# Fitting a minibinder to shikimate kinase

The binder covers a largely helical surface of shikimate kinase from Bacteroidota, where exposed phenylalanines lie among charged and polar side chains, with loops along the edges. It is a minibinder of 64 residues, and all three of its helices reach the target. The structures and binding effects described here are computed predictions, and none is an experimental finding.

Target sequence: MMNQTIYLTGYMACGKSALAKALSSSLDRTTVDLDHHVENQWERTIEEGIEQFGELEFRRIERILLRELPTENQILSTGGGTACFYGNMDWMLANGLVVYLKMSPSNLSQRIIADREAGIVRHLVDFVSDEDMTEFVAKHLFERQGFYGQAHHIIDGNLPLEEQVKALMLVLPTED

Starting binder sequence: MTVKEYLAGLEKLTPEIKEVLATKPSEEEYFKRYEELRKKYFPGLSEQEYRDLAEQSWIYVSQQ

Modelled complex:
């Protein structure tokens, strides 16, 4: 399965999109951001869709669109919750190479706070104060870690981006 | 284990997560403690059973 799609998983702010972009250059593969793909196909933001139709409908649409995307020659950055619902982790493990970009709650919360200061809106945590962010992330990650931990490969998200790329390139199947 | 028992277990472990964070653990220490807490509050569950309950509880909570 040398050309199989690479599915990047992990909590919000762990750096999946940046890693996908860097890998795209190294592997000459198309990247897809699943959240953006859902929004494009649904013709609304995920927040708008959840408000109008509920979270169960969002997760149902997410499942459908995930499984309609090609299982070869792509790098797919999943949403923070994608792996945790509707058997999506099992499906990705069966259809491609799954990577967990792992980061501690402390480092994740620092990134979320920094993103907030930079004007990046993350509606799931909008109500959480900076002071309470690490505790919130730790509790949330506790519920999700069992899904992410099934990944074929785990990459240290605290490494500089080029080191993350190197680590992943060492474990990817080679054809040449 | 039932979904309600799983949710009650999550509520009971919340203070221990807070205690772990107060020690300012390294990344490895945090995930080691994660495994210990999971076994303490959900003894006898396989990894698959734990994941199944986590998904079922989310669906249950989302319908309330």
């Amino acid at each position: 399965m040398m050309n199989q799609t690479i599915y990047l998983t992990g909590y919000m702010a762990c750096g999946k999109s940046a890693l996908a972009k860097a890998l795209s250059s190294s592997l000459d593969r198309t990247t897809v951001d699943l959240d953006h793909h859902v929004e494009n196909q649904w013709e609304r933001t995920i927040e708008e869709g959840i408000e109008q139709f509920g979270e169960l409908e969002f997760r149902r649409i997410e499942r459908i669109l995930l499984r309609e995307l090609p299982t070869e020659n792509q790098i797919l950055s999943t949403g923070g919750g994608t792996a945790c619902f509707y058997g999506n982790m099992d499906w990705m493990l069966a259809n491609g190479l799954v990577v967990y970009l792992k980061m501690s709650p402390s480092n994740l919360s620092q990134r979320i706070i920094a993103d907030r200061e930079a004007g990046i809106v993350r509606h799931l945590v909008d109500f959480v104060s900076d002071e309470d962010m690490t505790e919130f992330v730790a509790k949330h990650l506790f519920e999700r870690q069992g899904f992410y931990g099934q990944a074929h490969h785990i990459i240290d998200g605290n490494l500089p981006l080029e080191e993350q790329v190197k680590a992943l390139m060492l474990v990817l199947p080679t054809e040449d | 284990m039932t979904v309600k028992e799983y949710l009650a277990g999550l509520e009971k472990l919340t203070p221990e997560i807070k205690e772990v964070l107060a020690t300012k653990p390294s990344e490895e220490e945090y995930f080691k403690r994660y495994e210990e807490l999971r076994k303490k509050y959900f003894p006898g569950l396989s990894e698959q059973e734990y994941r199944d309950l986590a998904e079922q509880s989310w669906i249950y909570v989302s319908q309330q």

Each variant makes one replacement in the working design, meaning the best binder so far, and is compared with it.

## F31V in the second helix

Which label fits F31V: beneficial, detrimental or neutral? Detrimental, according to the prediction.

The binder's F31 rests against K102, L141 and Q145 of the target. With valine there, the binder cannot be placed with confidence, so its new contacts are unknown. Valine is still hydrophobic, but it is shorter and less comfortable in a helix, and it probably cannot fill the space the ring occupies. F31 stays.

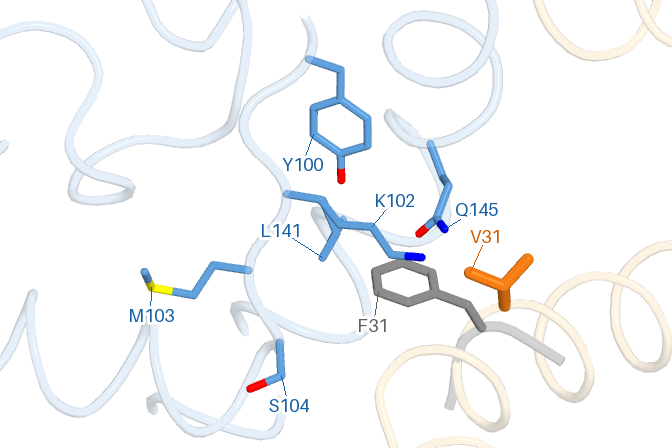
F31V, with the old side chain in gray, the new one in orange and target residues including K102, L141 and Q145 in blue. These views use one predicted model apiece and draw its polar contacts as dashes; a bond that most other predictions lack is treated as absent in the text.

## R51L in the third helix

With R51L, is binding to the target tightened or loosened? Loosened a great deal, by the look of the model.

The binder's R51 lies along target residues G146, F147 and Q150. Arginine offers a long stem and a flat, charged tip, a combination suited to mixed aromatic and polar surroundings. Leucine supplies only a shorter hydrocarbon, which may be the trouble, though the variant has no reliable arrangement to inspect. The working design keeps R51.

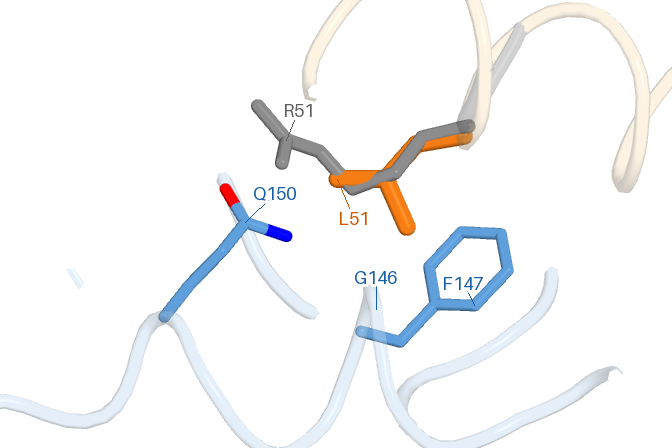
R51L laid onto the earlier design's pose, beside target residues G146, F147 and Q150.

## R51E in the third helix

Does the R51E variant bind the target more tightly than the working design? No; predicted binding is far weaker.

Glutamate shortens the side chain and reverses the charge facing the target's G146, F147 and Q150. The binder's placement again becomes uncertain. Since uncharged leucine also does badly, the loss of arginine is a likelier explanation than the negative charge alone. This replacement is dropped.

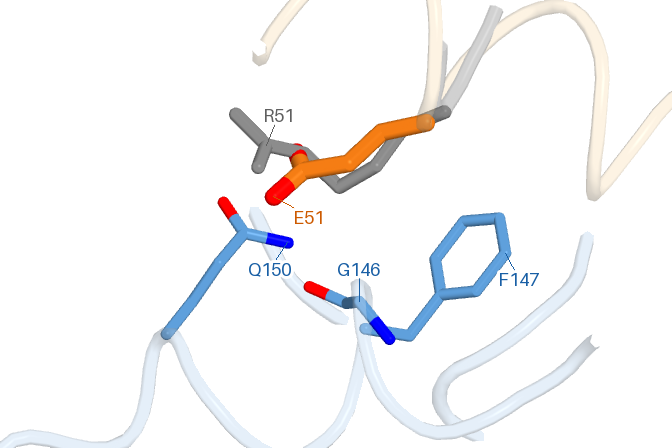
R51E superimposed on the earlier design's pose, with target residues G146, F147 and Q150.

## W58Q in the third helix

Is the W58Q variant worse at binding the target than the working design? No, it is predicted to be far better.

The binder's W58 spreads across target residues E55, L56, R59 and F85. Of these, glutamine keeps only F85, but it adds a hydrogen bond to the target's R144. Its amide oxygen can accept a hydrogen bond from arginine, something tryptophan is poorly equipped to do, so a slimmer polar side chain may suit this partly charged patch.

Contacts also shift elsewhere. The binder's Y6 now meets the target's E143 and hydrogen bonds to it, and the binder's E27 gains a hydrogen bond to the target's S104. In exchange, binder Y30 loses its packing and backbone hydrogen bond with target A138, and binder Y34 loses its hydrogen bond to the backbone of target G146. The improvement may therefore reflect a resettling of the whole interface as well as the local change. W58Q is carried forward.

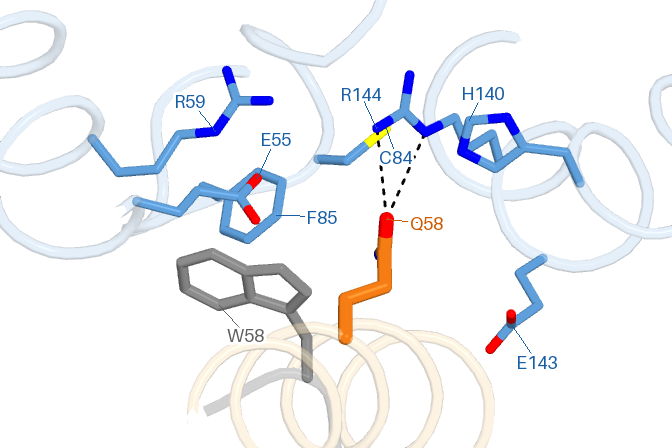
W58Q among target residues including E55, R59, F85, E143 and R144.

## R51M in the third helix

Is R51M best called beneficial, detrimental or neutral? Detrimental, and by a large computed margin.

Methionine is flexible and unbranched, a fair imitation of the arginine stem. Yet where R51 contacts the target's G146, F147 and Q150, the M51 variant yields no trustworthy complex. Taken with leucine and glutamate, this suggests that the site needs arginine's full reach, its positive tip or both. R51 remains.

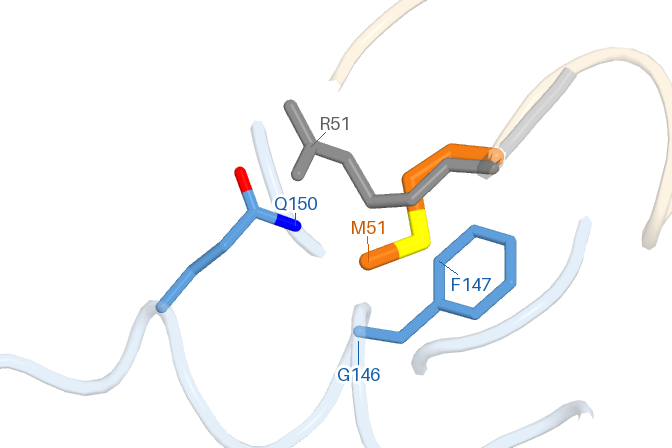
R51M overlaid on the earlier design's pose, next to target residues G146, F147 and Q150.

## E27D in the second helix

Does E27D tighten or loosen binding? Seemingly neither, in the prediction.

The binder's E27 hydrogen bonds to the target's S104, N107 and N158, and to the backbone of S104. Aspartate, one carbon shorter, preserves all these bonds and likewise sits near the negative charge of target D156. Packing against target M103 is lost, as is a contact between binder S62 and target E55. Either acid apparently serves this polar cluster, and the working design retains E27.

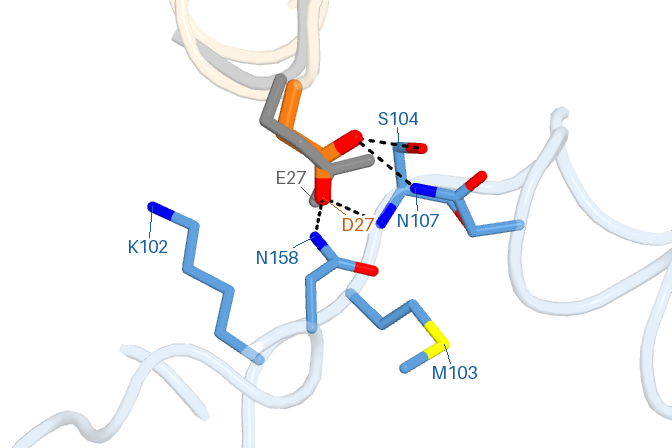
E27D with target residues K102, M103, S104, N107 and N158.

## R38K in the second helix

Does the R38K variant hold the target more tightly than the working design? No, modelled binding is essentially unchanged.

The binder's R38 leans on the target's F142, whereas lysine keeps the positive charge but only grazes the ring. Several other binder side chains surround F142, which may be why thinning this contact costs so little. R38 is kept.

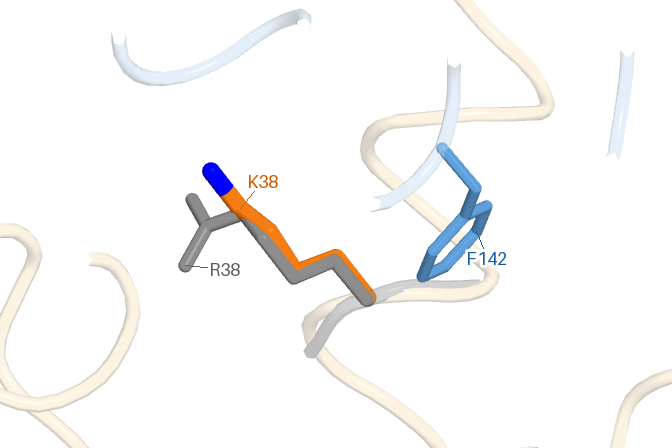
R38K beside the target's F142.

## F42Y in a loop

Is the F42Y variant a worse binder than the working design? No, the two are predicted to be equivalent.

The binder's F42 sits in the loop between its second and third helices and makes only glancing contact with the target's F142. Tyrosine does the same, and its added hydroxyl finds no steady partner on the target. The replacement is not adopted.

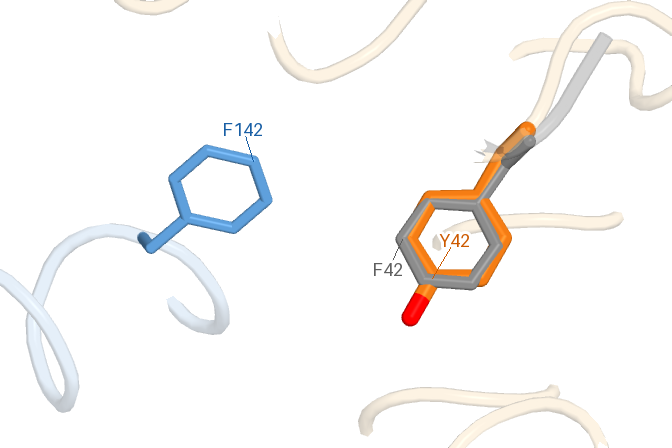
F42Y near the target's F142.

## I17L in the first helix

Which word describes I17L: beneficial, detrimental or neutral? Beneficial, with a plain gain in predicted binding.

In the working design, I17 touches the target's K139 and F142. Leucine keeps both and also reaches target A138. The two side chains are the same size, but leucine branches farther from the backbone and generally favors a helix, so it may fit this surface more comfortably.

Elsewhere, binder E27 settles against target N158 and binder Y30 against target S104, which could also contribute. I17L joins W58Q in the working design.

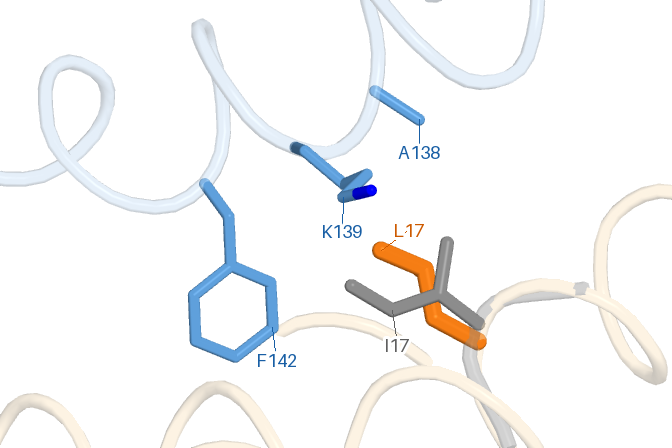
I17L facing target residues A138, K139 and F142.

## E27D in the second helix

With E27D made in this working design, is binding tightened or loosened? Neither, as far as the model can tell.

Aspartate gives up glutamate's packing against the target's M103 and N158, but it holds the hydrogen bonds to S104, N107 and N158 and stays close to D156. The same outcome in two backgrounds suggests that the extra packing counts for little while those bonds survive. E27 stays.

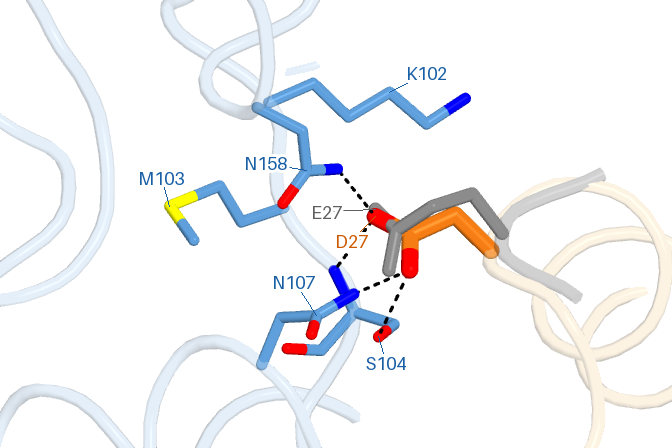
E27D among target residues including M103, S104, N107 and N158.

## F42Y in a loop

Does F42Y give tighter binding than the current working design? No, computed binding hardly moves.

Either ring merely brushes the target's F142, as before. This loop position seems too peripheral for a hydroxyl to matter, and the binder keeps F42.

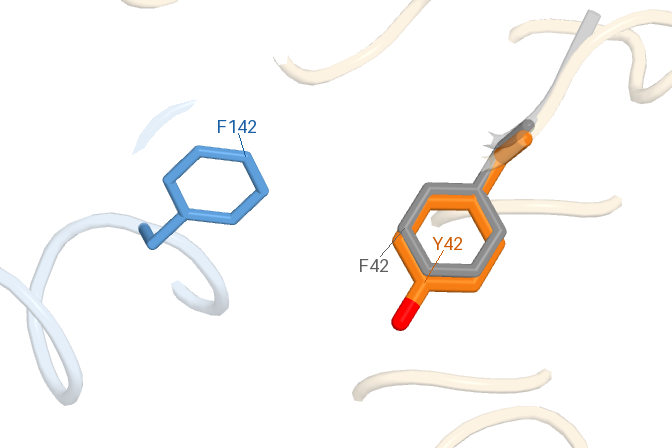
F42Y shown with target residue F142.

## L10I in the first helix

Does the L10I variant bind the target less well than the working design? No, it is expected to bind about equally well.

The binder's L10 contacts the target's F142 and E143, while isoleucine reaches only F142. Meanwhile, the neighboring binder residue E11 forms a salt bridge with target K139. The loss and gain may offset each other, or both may be minor. L10 is retained.

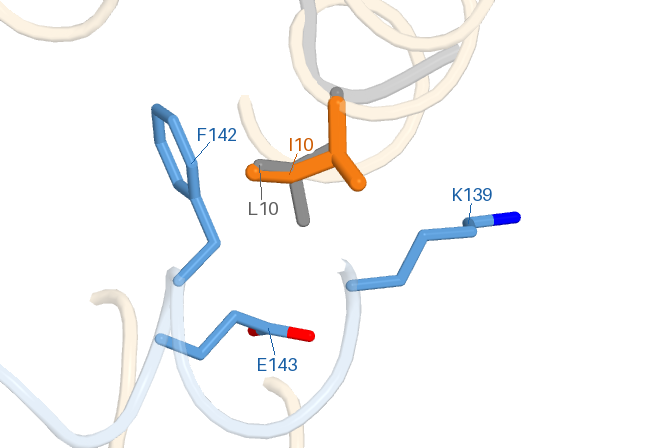
L10I with target residues K139, F142 and E143.

## R38K in the second helix

In the current working design, is R38K beneficial, detrimental or neutral? Neutral, by prediction.

Arginine's contact with the target's F142 again dwindles to a light touch with lysine. Close packing from this position therefore looks dispensable, at least when the charge is preserved. R38 remains.

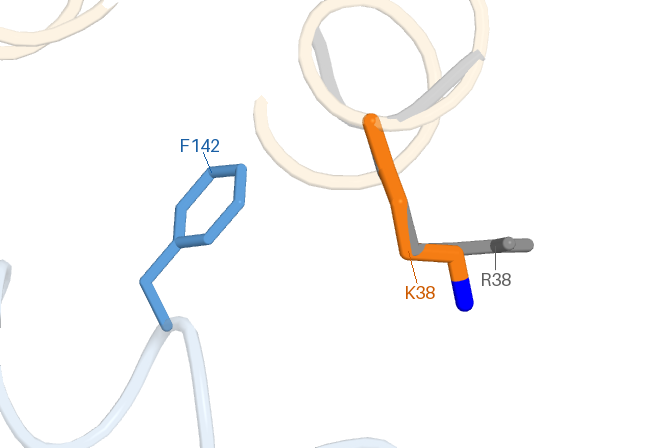
R38K next to target residue F142.

## E19A in the first helix

With E19A, does the binder's grip tighten or loosen? Apparently neither, as modelled.

The binder's E19 has no lasting contact with the target, and neither does alanine in its place. Removing a charge that takes no direct part in the interface plausibly leaves it undisturbed. The working design keeps E19.

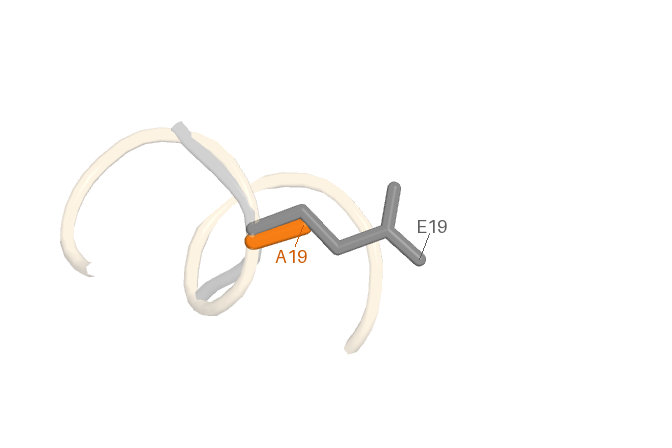
E19A, with no target residue close enough to be drawn.

## S62A in the third helix

Does the S62A variant bind more tightly than the working design? No, predicted affinity is about the same.

Near the end of the binder, S62 skims the target's E55 and L56. Alanine drops the hydroxyl and nestles against L56. A methyl group suits a leucine neighbor, but so small a contact seems to add little, and S62 stays.

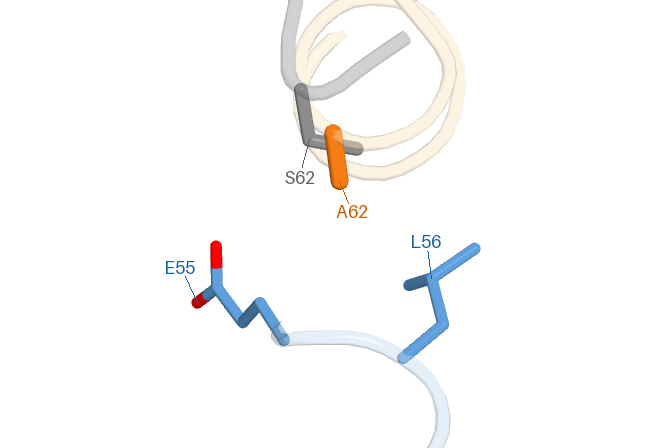
S62A beside target residues E55 and L56.

## L17A in the first helix

Is the L17A variant worse at binding the target than the working design? Yes, it is predicted to be far worse.

The binder's L17 spans the target's A138, K139 and F142, while alanine maintains no contact with the target. The packing of binder E27 against target N158 and of binder Y30 against target S104, which arrives with leucine, also disappears. Alanine is an excellent helix former, so missing hydrophobic bulk is the likelier cause. L17 is kept.

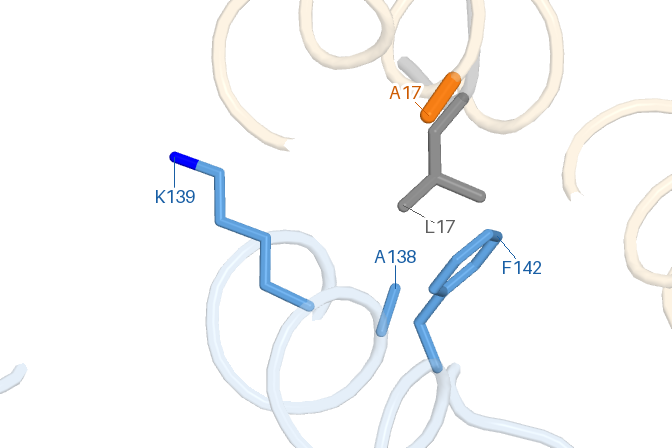
L17A opposite target residues A138, K139 and F142.

## The resulting design

The best design overall carries W58Q and I17L. It is predicted to bind far better than the starting binder, and its interface is modelled with confidence.

Final binder sequence: MTVKEYLAGLEKLTPELKEVLATKPSEEEYFKRYEELRKKYFPGLSEQEYRDLAEQSQIYVSQQ

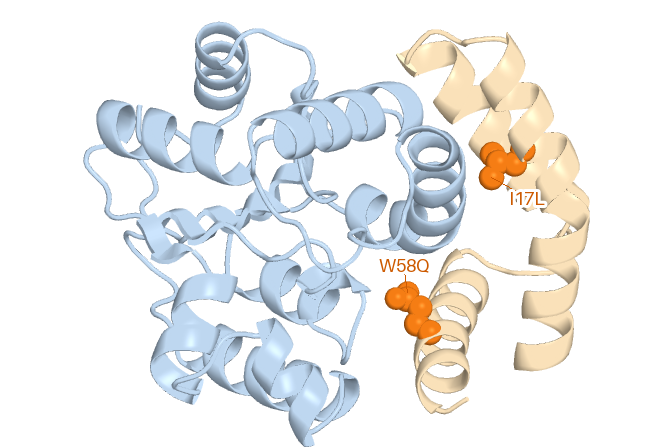
The whole final complex, with the target in pale blue, the binder in pale orange and the side chains from I17L and W58Q as orange spheres.

## What this target wants from a binder

The predictions favor a hydrophobic cradle around the target's F142, formed by binder residues L10, L13, L17, Y34 and L37. Position 17 needs bulk of a suitable shape: leucine does better than isoleucine and far better than alanine. At binder position 31, against the target's K102, L141 and Q145, phenylalanine is preferred to valine.

Around that core, the favored side chains are polar. Binder position 51 calls for arginine beside the target's F147 and Q150. Position 58 does far better with glutamine, which touches target F85 and hydrogen bonds to R144, than with tryptophan. Position 27 accepts either acid as a partner for the target's S104, N107 and N158.

The replacements tried at binder positions 10, 19, 38, 42 and 62 make little predicted difference. The changes to avoid are shrinking L17 or F31, exchanging R51 for leucine, methionine or glutamate, and putting tryptophan at position 58.